Student: The target is a DUF1878 domain-containing protein from Bacillaceae, and the binder is a 90-residue minibinder.

Target sequence, possibly a single domain of the protein: MDEVLKRLEKLEYYQRLMAEMIPDEGYPFHRLIIQGGLSEEEVQAFLLLCDRLSKKFEKQKAEGFVYHTPLFKEFKNELHPKLEVKEVVESCLAQELYPALMYHFKKSL

Starting design: NPPPGSPAGRRRRRYVRRRVVAVIDAIAGLIRTIRDDYGFDVDDIQALAREKRRGVLASESPEEMVEMLEYLVDQFGKYLLAVIEAYKNQ

Modelled complex:
């Protein structure tokens, strides 16, 4: 893989994010992406984690007693090391990313 | 990576330069929006964007071009977050 092109792709992504932010305080998750130096691929991995946990959360609610491992613990263990749990939960709620899941996680902060 | 002096290396250099300049020009547009639509002082960040654009055009190294862009994106990101904070407090 061409390392120069990977670096350039990240900078192009950041430019797209910053274009959305001007000056809009409603994008705190975008801010965390840029501050943490996350690539677009790393952000997609985070969204897939949230997707998977959201599906588990909905199934848990429907069944009431099936899950034995706390979803919040799994989220914390698999979260990207540059993302802080409290900031991620609050920023996702602010941008309406996975609101049911993130509202549930907020209660455990 | 193709050798820098080869035809493929020259095409790669041209390709990278073109994409880097496009990002700088997009940032320059955002700088103008911040000045024109929101009234913030942009003199220092605008001068930096112009300096990096000139440096990229003069460079023959794709690695150097990307390094110049990385610096500009970092500095513009910091500037933008300061603008957002100032705007929030108005």
């Amino acid at each position: 893989m061409d390392e120069v092109l990977k670096r350039l792709e990240k900078l192009e992504y950041y430019q797209r994010l910053m274009a959305e932010m001007i000056p809009d305080e409603g994008y705190p998750f975008h801010r965390l992406i840029i501050q943490g130096g996350l690539s677009e691929e790393e952000v997609q991995a985070f969204l897939l984690l949230c997707d998977r946990l959201s599906k588990k959360f909905e199934k848990q609610k429907a069944e009431g007693f099936v899950y034995h491992t706390p979803l919040f613990k799994e989220f914390k263990n698999e979260l990207h090391p540059k993302l802080e749990v409290k900031e991620v939960v609050e920023s996702c709620l602010a941008q309406e990313l996975y609101p049911a899941l993130m509202y549930h996680f907020k209660k455990s902060l | 990576n193709p050798p820098p002096g080869s035809p493929a290396g020259r095409r790669r250099r041209r390709y990278v330069r073109r994409r880097v300049v496009a990002v700088i020009d997009a940032i320059a547009g955002l700088i103008r929006t911040i000045r024109d639509d929101y009234g913030f002082d942009v003199d220092d960040i605008q001068a930096l964007a112009r300096e990096k654009r000139r440096g990229v055009l003069a460079s023959e190294s794709p690695e150097e071009m990307v390094e110049m862009l990385e610096y500009l994106v970092d500095q513009f990101g910091k500037y933008l977050l300061a603008v957002i904070e100032a705007y929030k407090n108005q």

How does this design sit on the target?

Tutor: It uses its first and third helices. Along helix 1, binder V16, V20, L30 and I34 follow a nonpolar strip from target V4 and L8 to A19 and I22. Along helix 3, binder L69 and V73 meet target L11, while binder F76, L80 and I84 cover the stretch from target M18 to P23. Binder R12, R19 and E70 form salt bridges with target D2, E12 and R7, respectively. All structures and outcomes here are computed, and none is measured in an experiment.

Student: Taking the best design so far as the reference, what happens with N1R and R19K?

Tutor: This mutant is a poorer predicted binder, so the start remains the reference. Binder position 1, in a loop, loses its faint contact with target D2. On helix 1, K19 still lies against target L8 but lacks arginine's salt bridge to target E12, and binder V20 slips off that same leucine. The effects of the two changes cannot be separated.

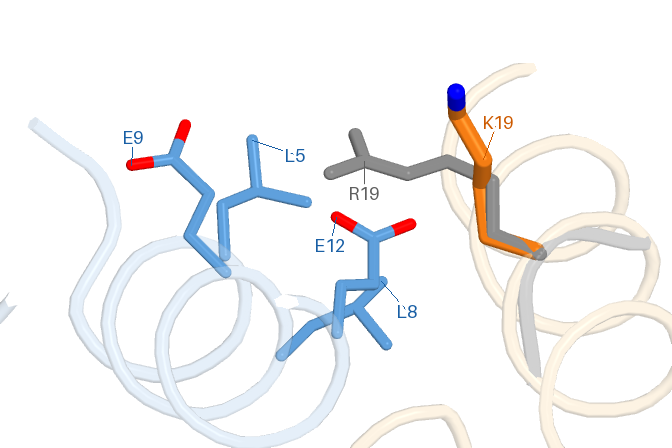
R19K near target L5, L8, E9 and E12, with the old side chain in gray, the new one in orange and target residues in blue. Throughout, dashed lines are the polar contacts of just the one model drawn; the text counts only contacts that most of the models share.

Student: What about Q46K?

Tutor: It ranks about the same and is not kept. The position is on binder helix 2, where neither glutamine nor lysine makes lasting contact with the target.

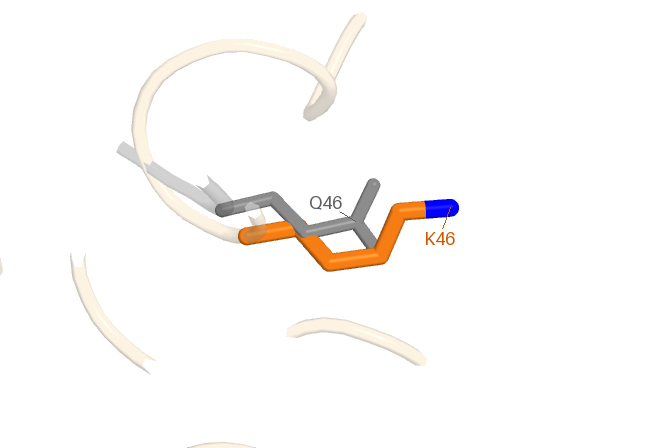
Q46K, with no target residue near enough to draw.

Student: And L30D?

Tutor: Predicted affinity is essentially unchanged, and the reference stays. Like leucine, the helix 1 aspartate rests against target A19 and I22, and it adds a hydrogen bond to target Q15. That bond may offset the cost of placing a charge beside nonpolar groups.

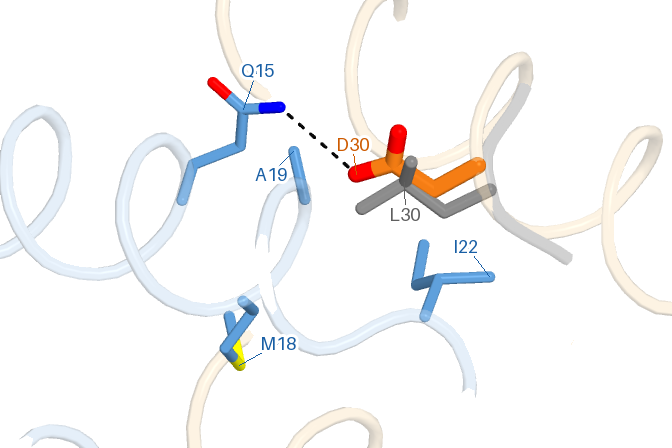
L30D beside target Q15, M18, A19 and I22.

Student: What if L30D comes with G77F?

Tutor: The modelled interface improves, and both changes enter the reference. D30 makes the contacts just described. On helix 3, glycine only grazes target M18, whereas phenylalanine reaches target M18, R31, I34 and Q35. Since L30D alone is neutral, G77F appears to make the difference, at least alongside D30. Its ring probably fills space that glycine leaves empty.

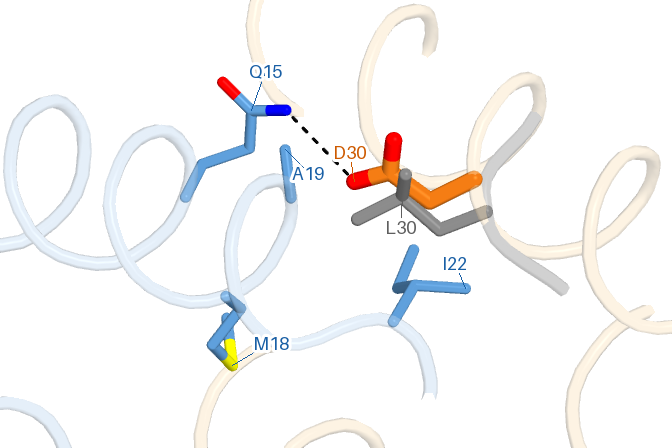
The L30D change of this pair, with target Q15, M18, A19 and I22.

Student: How does E67S fare?

Tutor: It ranks level with the reference and is left out. The helix 3 glutamate hardly reaches target R7, while serine hydrogen-bonds to it. Such a bond may gain little when water can satisfy the same groups.

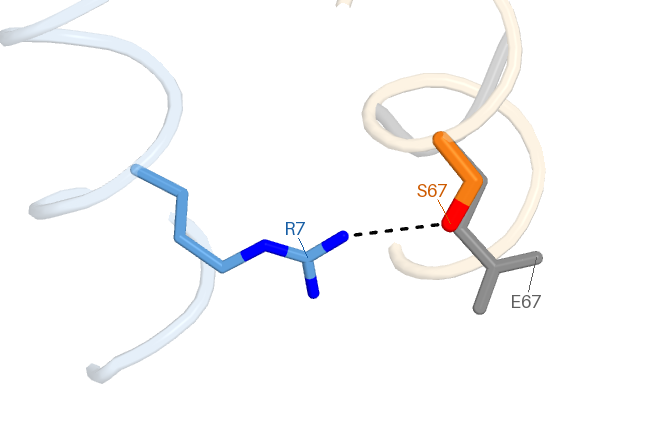
E67S next to target R7.

Student: What do V20L, L80V and Y87H do together?

Tutor: They are expected to enhance affinity, and all three are carried forward. The longer L20 stays on target L8, which binder V16 now meets too. The shorter V80 keeps target I22 but gives up M18 and M21, and H87 lies against target P23 as tyrosine does. Binder V66 loses target V4. These mixed shifts do not clearly explain the gain, and no single change can take the credit.

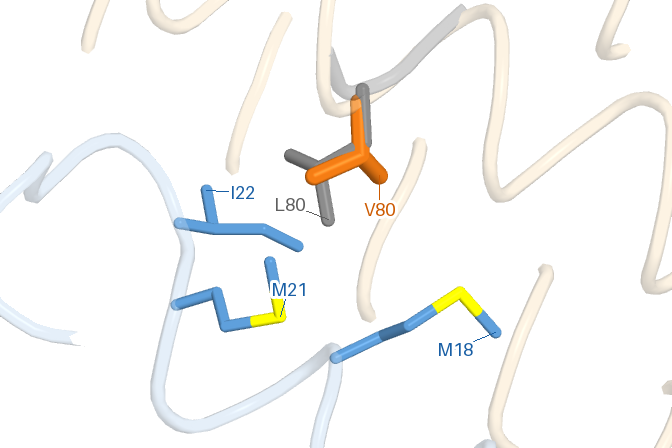
L80V among target M18, M21 and I22.

Student: And F76Y with V80L?

Tutor: The ranking holds steady, so neither is adopted. Either ring at binder position 76 contacts target M18. Leucine at 80 regains target M18 and M21, while binder I27 picks up target Q15 and binder Y38 picks up target I22. Broader contact does not necessarily make a better predicted binder.

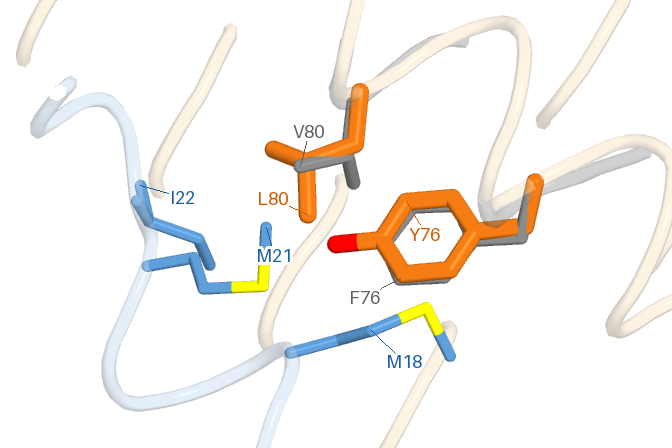
V80L and F76Y with target M18, M21 and I22.

Student: What comes of R19F plus L69R?

Tutor: This mutant ranks far worse and is dropped. In the reference, R19 touches target L8 and pairs with target E12, while L69 sits against target L11. The mutant cannot be placed reliably, so its contacts are unknown. A charge facing that L11 is a plausible cause, though the pair does not isolate it.

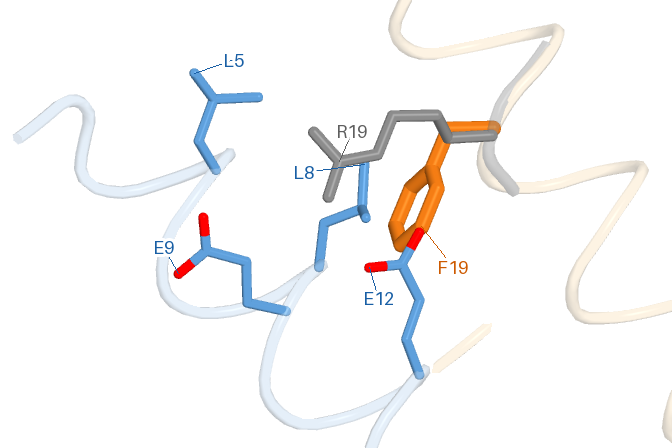
R19F laid onto the earlier design's pose, near target L5, L8, E9 and E12.

Student: How about R12K and L81F?

Tutor: The modelled interface deteriorates, and the reference stands. K12 preserves the salt bridge to target D2, and F81 contacts target R31 just as leucine does. Binder E63 trades its contact with target V4 for a salt bridge to target R7. Nothing in these contacts clearly accounts for the decline.

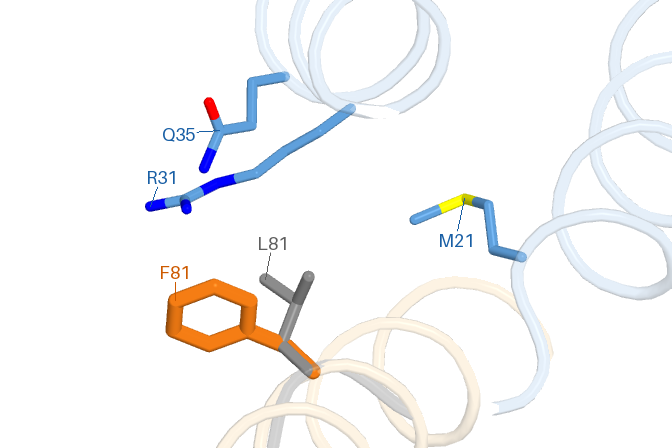
L81F near target M21, R31 and Q35.

Student: What is the prediction for V66D with I84Y?

Tutor: They are expected to reduce affinity greatly, and both are discarded. D66 keeps valine's contact with target R7, adds a salt bridge to it and reaches target V4. Farther along helix 3, I84 nestles against target M21, P23 and E25, but tyrosine meets only target D24. Binder H87 and K88 lose target P23 and E25, respectively, and binder V16 loses target L8. The bulky ring may dislodge this end of the helix, although the new aspartate could also carry a cost.

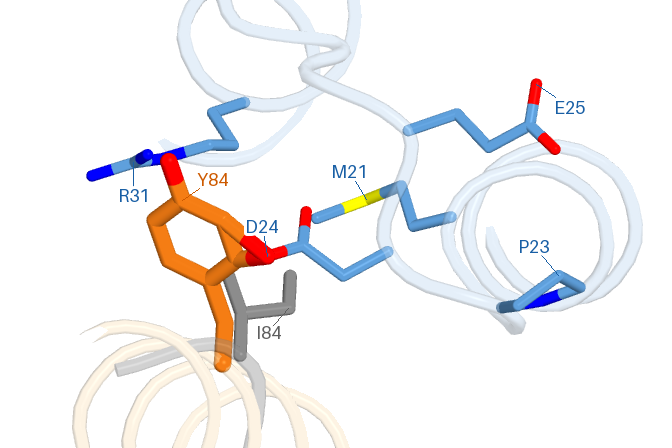
I84Y with target M21, P23, D24, E25 and R31.

Student: And L69K alone?

Tutor: It is a far poorer predicted binder and is rejected. Where leucine lies against target L11, lysine leaves the binder without a dependable placement. This time one change suffices, and together with the L69R mutant it suggests that this nonpolar spot tolerates a positive charge badly. Burying a charge strips away its water, and a leucine partner offers nothing in return.

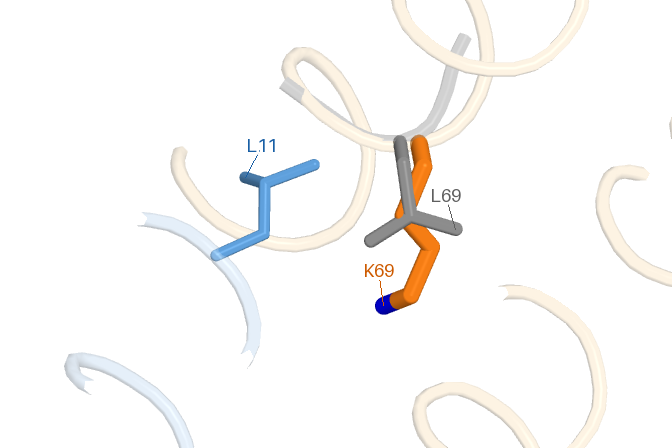
L69K and target L11.

Student: What happens with D30L and F77G?

Tutor: The modelled interface deteriorates sharply, so D30 and F77 stay. Leucine retains target A19 and I22 but cannot hydrogen-bond to target Q15. Glycine surrenders target R31, I34 and Q35 and only skims M18, and binder I84 comes off target P23. This reversal supports the value of the pair, probably mostly through the ring.

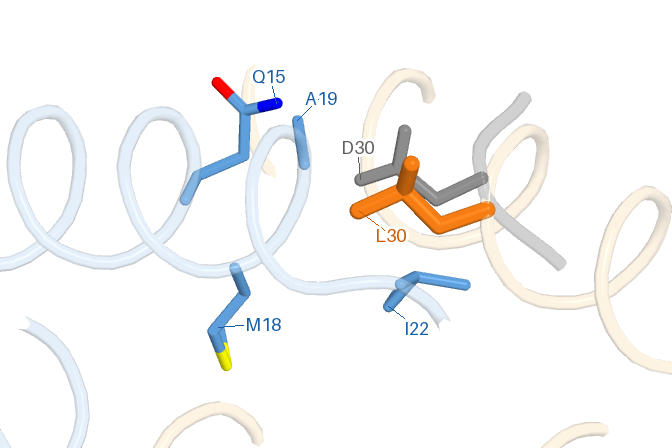
D30L beside target Q15, M18, A19 and I22.

Student: What does R19N do?

Tutor: It leaves expected affinity about where it is, and R19 remains. Asparagine keeps the contact with target L8 but has no salt bridge to target E12, and binder V16 loses target L8. The bridge seems dispensable here, which cautions against blaming its loss for the N1R and R19K result.

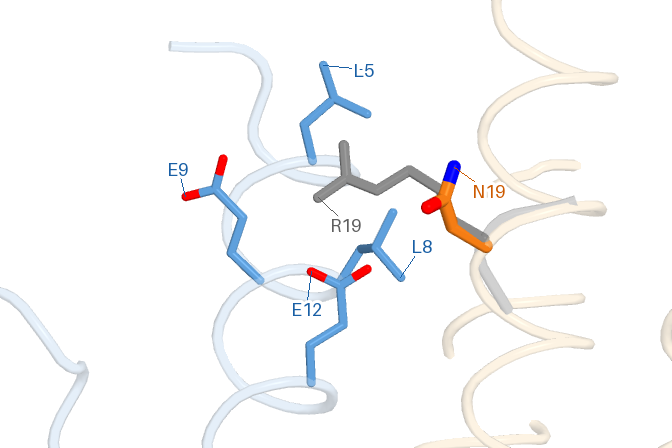
R19N near target L5, L8, E9 and E12.

Student: And L81Y?

Tutor: It ranks worse, so leucine stays. Both side chains contact target R31, which leaves the reason unclear. Since the mutant containing L81F also ranks worse, an aromatic ring may simply fit this helix 3 site less well.

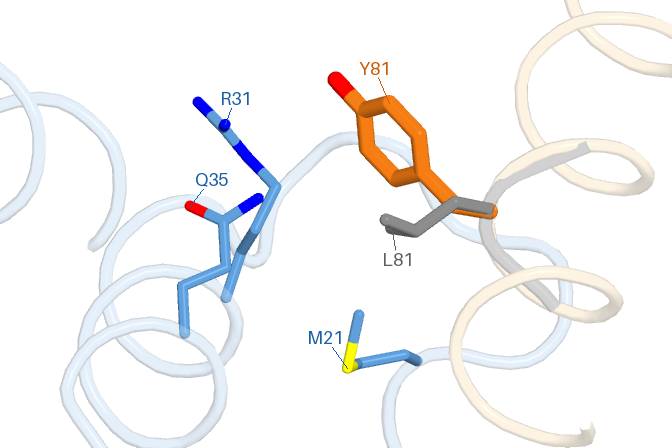
L81Y near target M21, R31 and Q35.

Student: How do V16I and L20S compare with the reference?

Tutor: They give a comparable predicted binder and are not taken up. I16 keeps target V4 and switches from target L8 to L5. The small, polar S20 scarcely reaches target L8, while binder V66 regains target V4. This part of helix 1 seems forgiving, though the changes might compensate for each other.

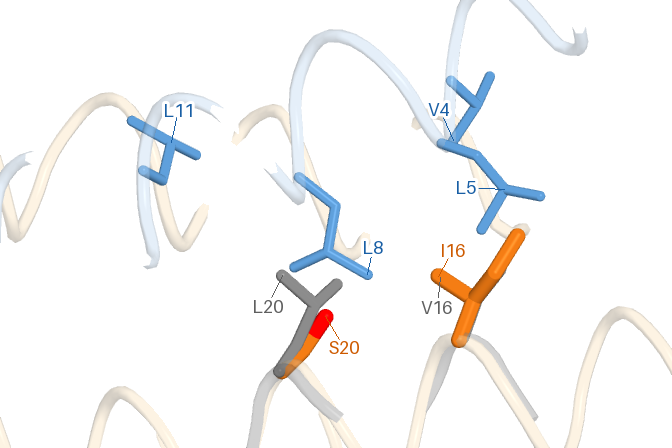
V16I and L20S with target V4, L5, L8 and L11.

Student: What about the charge reversal R12D?

Tutor: The ranking hardly moves, and R12 is retained. The salt bridge to target D2 disappears, but binder D12, V16 and P62 all come against target M1. Binder E63 again exchanges target V4 for a salt bridge with target R7. The target's N-terminal end may accommodate several similarly favorable arrangements.

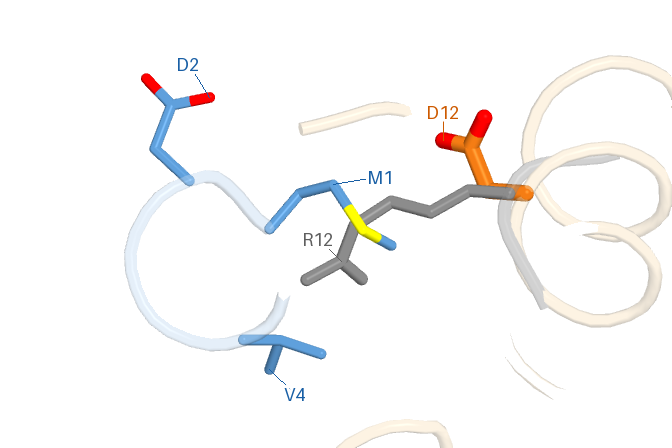
R12D beside target M1, D2 and V4.

Student: And Y38S together with F76Y?

Tutor: The pair is expected to reduce affinity and is set aside. Serine loses the hold that Y38, on helix 1, has on target P23, while Y76 maintains contact with target M18. Binder D30 separates from target A19 and I22, although binder I27 gains target Q15. F76Y also occurs in a neutral mutant, so Y38S is the likelier cause, but neither change appears alone.

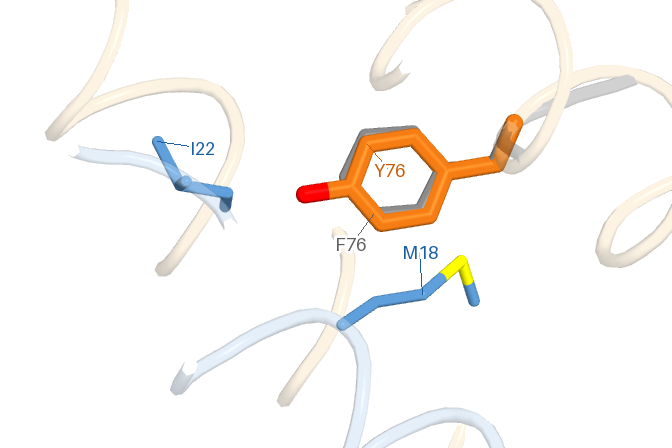
F76Y with target M18 and I22.

Student: How does V23T turn out?

Tutor: It is a better predicted binder and becomes the reference. Threonine resembles valine in shape, with a hydroxyl replacing a methyl, and both lie against target E12. Binder I27, Y38 and V66 gain target Q15, I22 and V4, respectively, while binder V16 loses target L8. The hydroxyl may suit the charged neighbor and let helix 1 settle differently, although no hydrogen bond from it is evident.

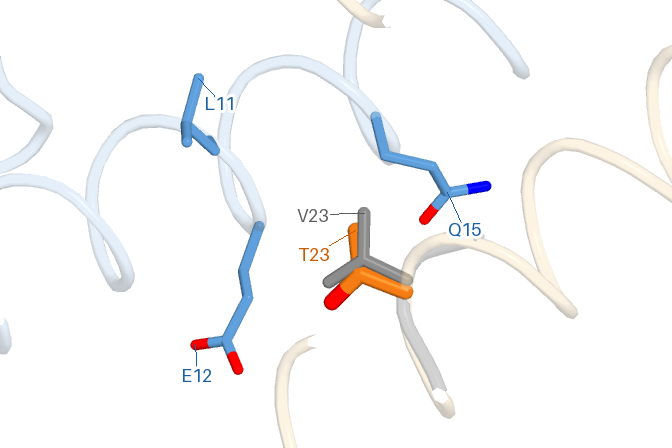
V23T among target L11, E12 and Q15.

Student: What about I27E, L69Y and V80N?

Tutor: That mutant ranks much worse, and none of its changes is kept. E27 only brushes target Q15, where isoleucine makes firm contact. Y69 still meets target L11, but N80 replaces valine's contact with target I22 by glancing ones with target M18 and I22. Binder A26, Y38 and V66 lose target Q15, I22 and V4, respectively. Polar groups in place of nonpolar ones may loosen both helices, but the larger ring could also contribute.

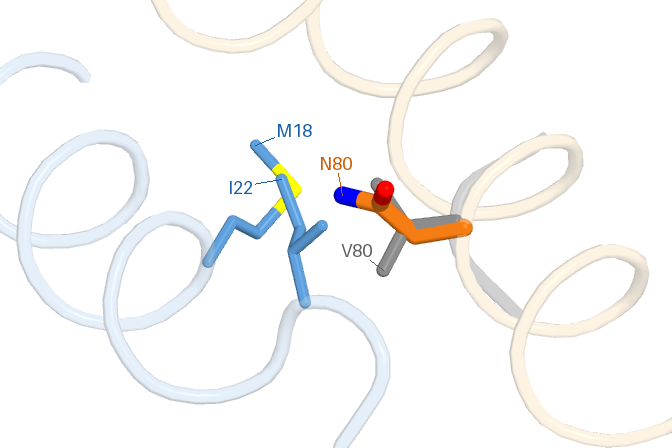
V80N near target M18 and I22.

Student: Which design is best overall?

Tutor: The one carrying V20L, V23T, L30D, G77F, L80V and Y87H. It ranks far better than the start, and its interface is predicted with confidence.

Final design: NPPPGSPAGRRRRRYVRRRLVATIDAIAGDIRTIRDDYGFDVDDIQALAREKRRGVLASESPEEMVEMLEYLVDQFFKYVLAVIEAHKNQ

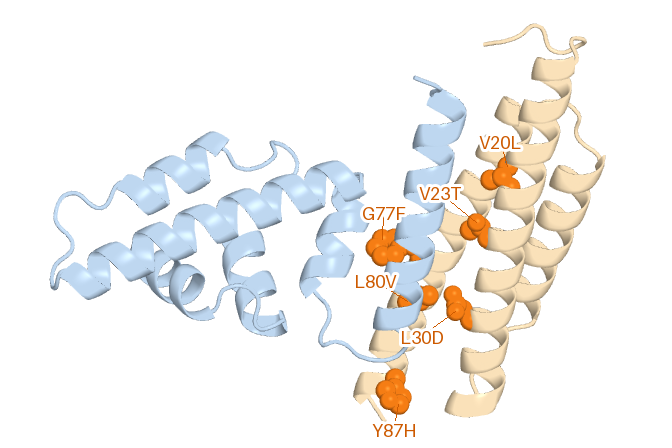
The whole final complex, with the target in pale blue, the binder in pale orange and side chains that differ from the start as orange spheres.

Student: So what does this target want from a binder?

Tutor: The predictions favor two helices covering its nonpolar strip with well-fitted side chains. The clearest cases are leucine at binder position 69, against target L11, and phenylalanine at 77, against target M18, R31, I34 and Q35, accompanied by binder D30 bonding to target Q15. They also prefer threonine to valine at binder 23, beside target E12, and leucine to an aromatic at binder 81. With less certainty, because the evidence comes from combined changes, they favor binder I84 and Y38 around target P23, and valine or leucine at binder 80 against target I22.

The salt bridges from binder 12 and 19 appear replaceable, and an extra hydrogen bond alone brings no predicted gain at 30 or 67. Above all, the predictions favor avoiding a positive charge at binder 69 or a return to glycine at 77 with leucine at 30. More tentatively, they argue against a bulky ring at 84, a small residue at 38, and polar replacements at 27 and 80.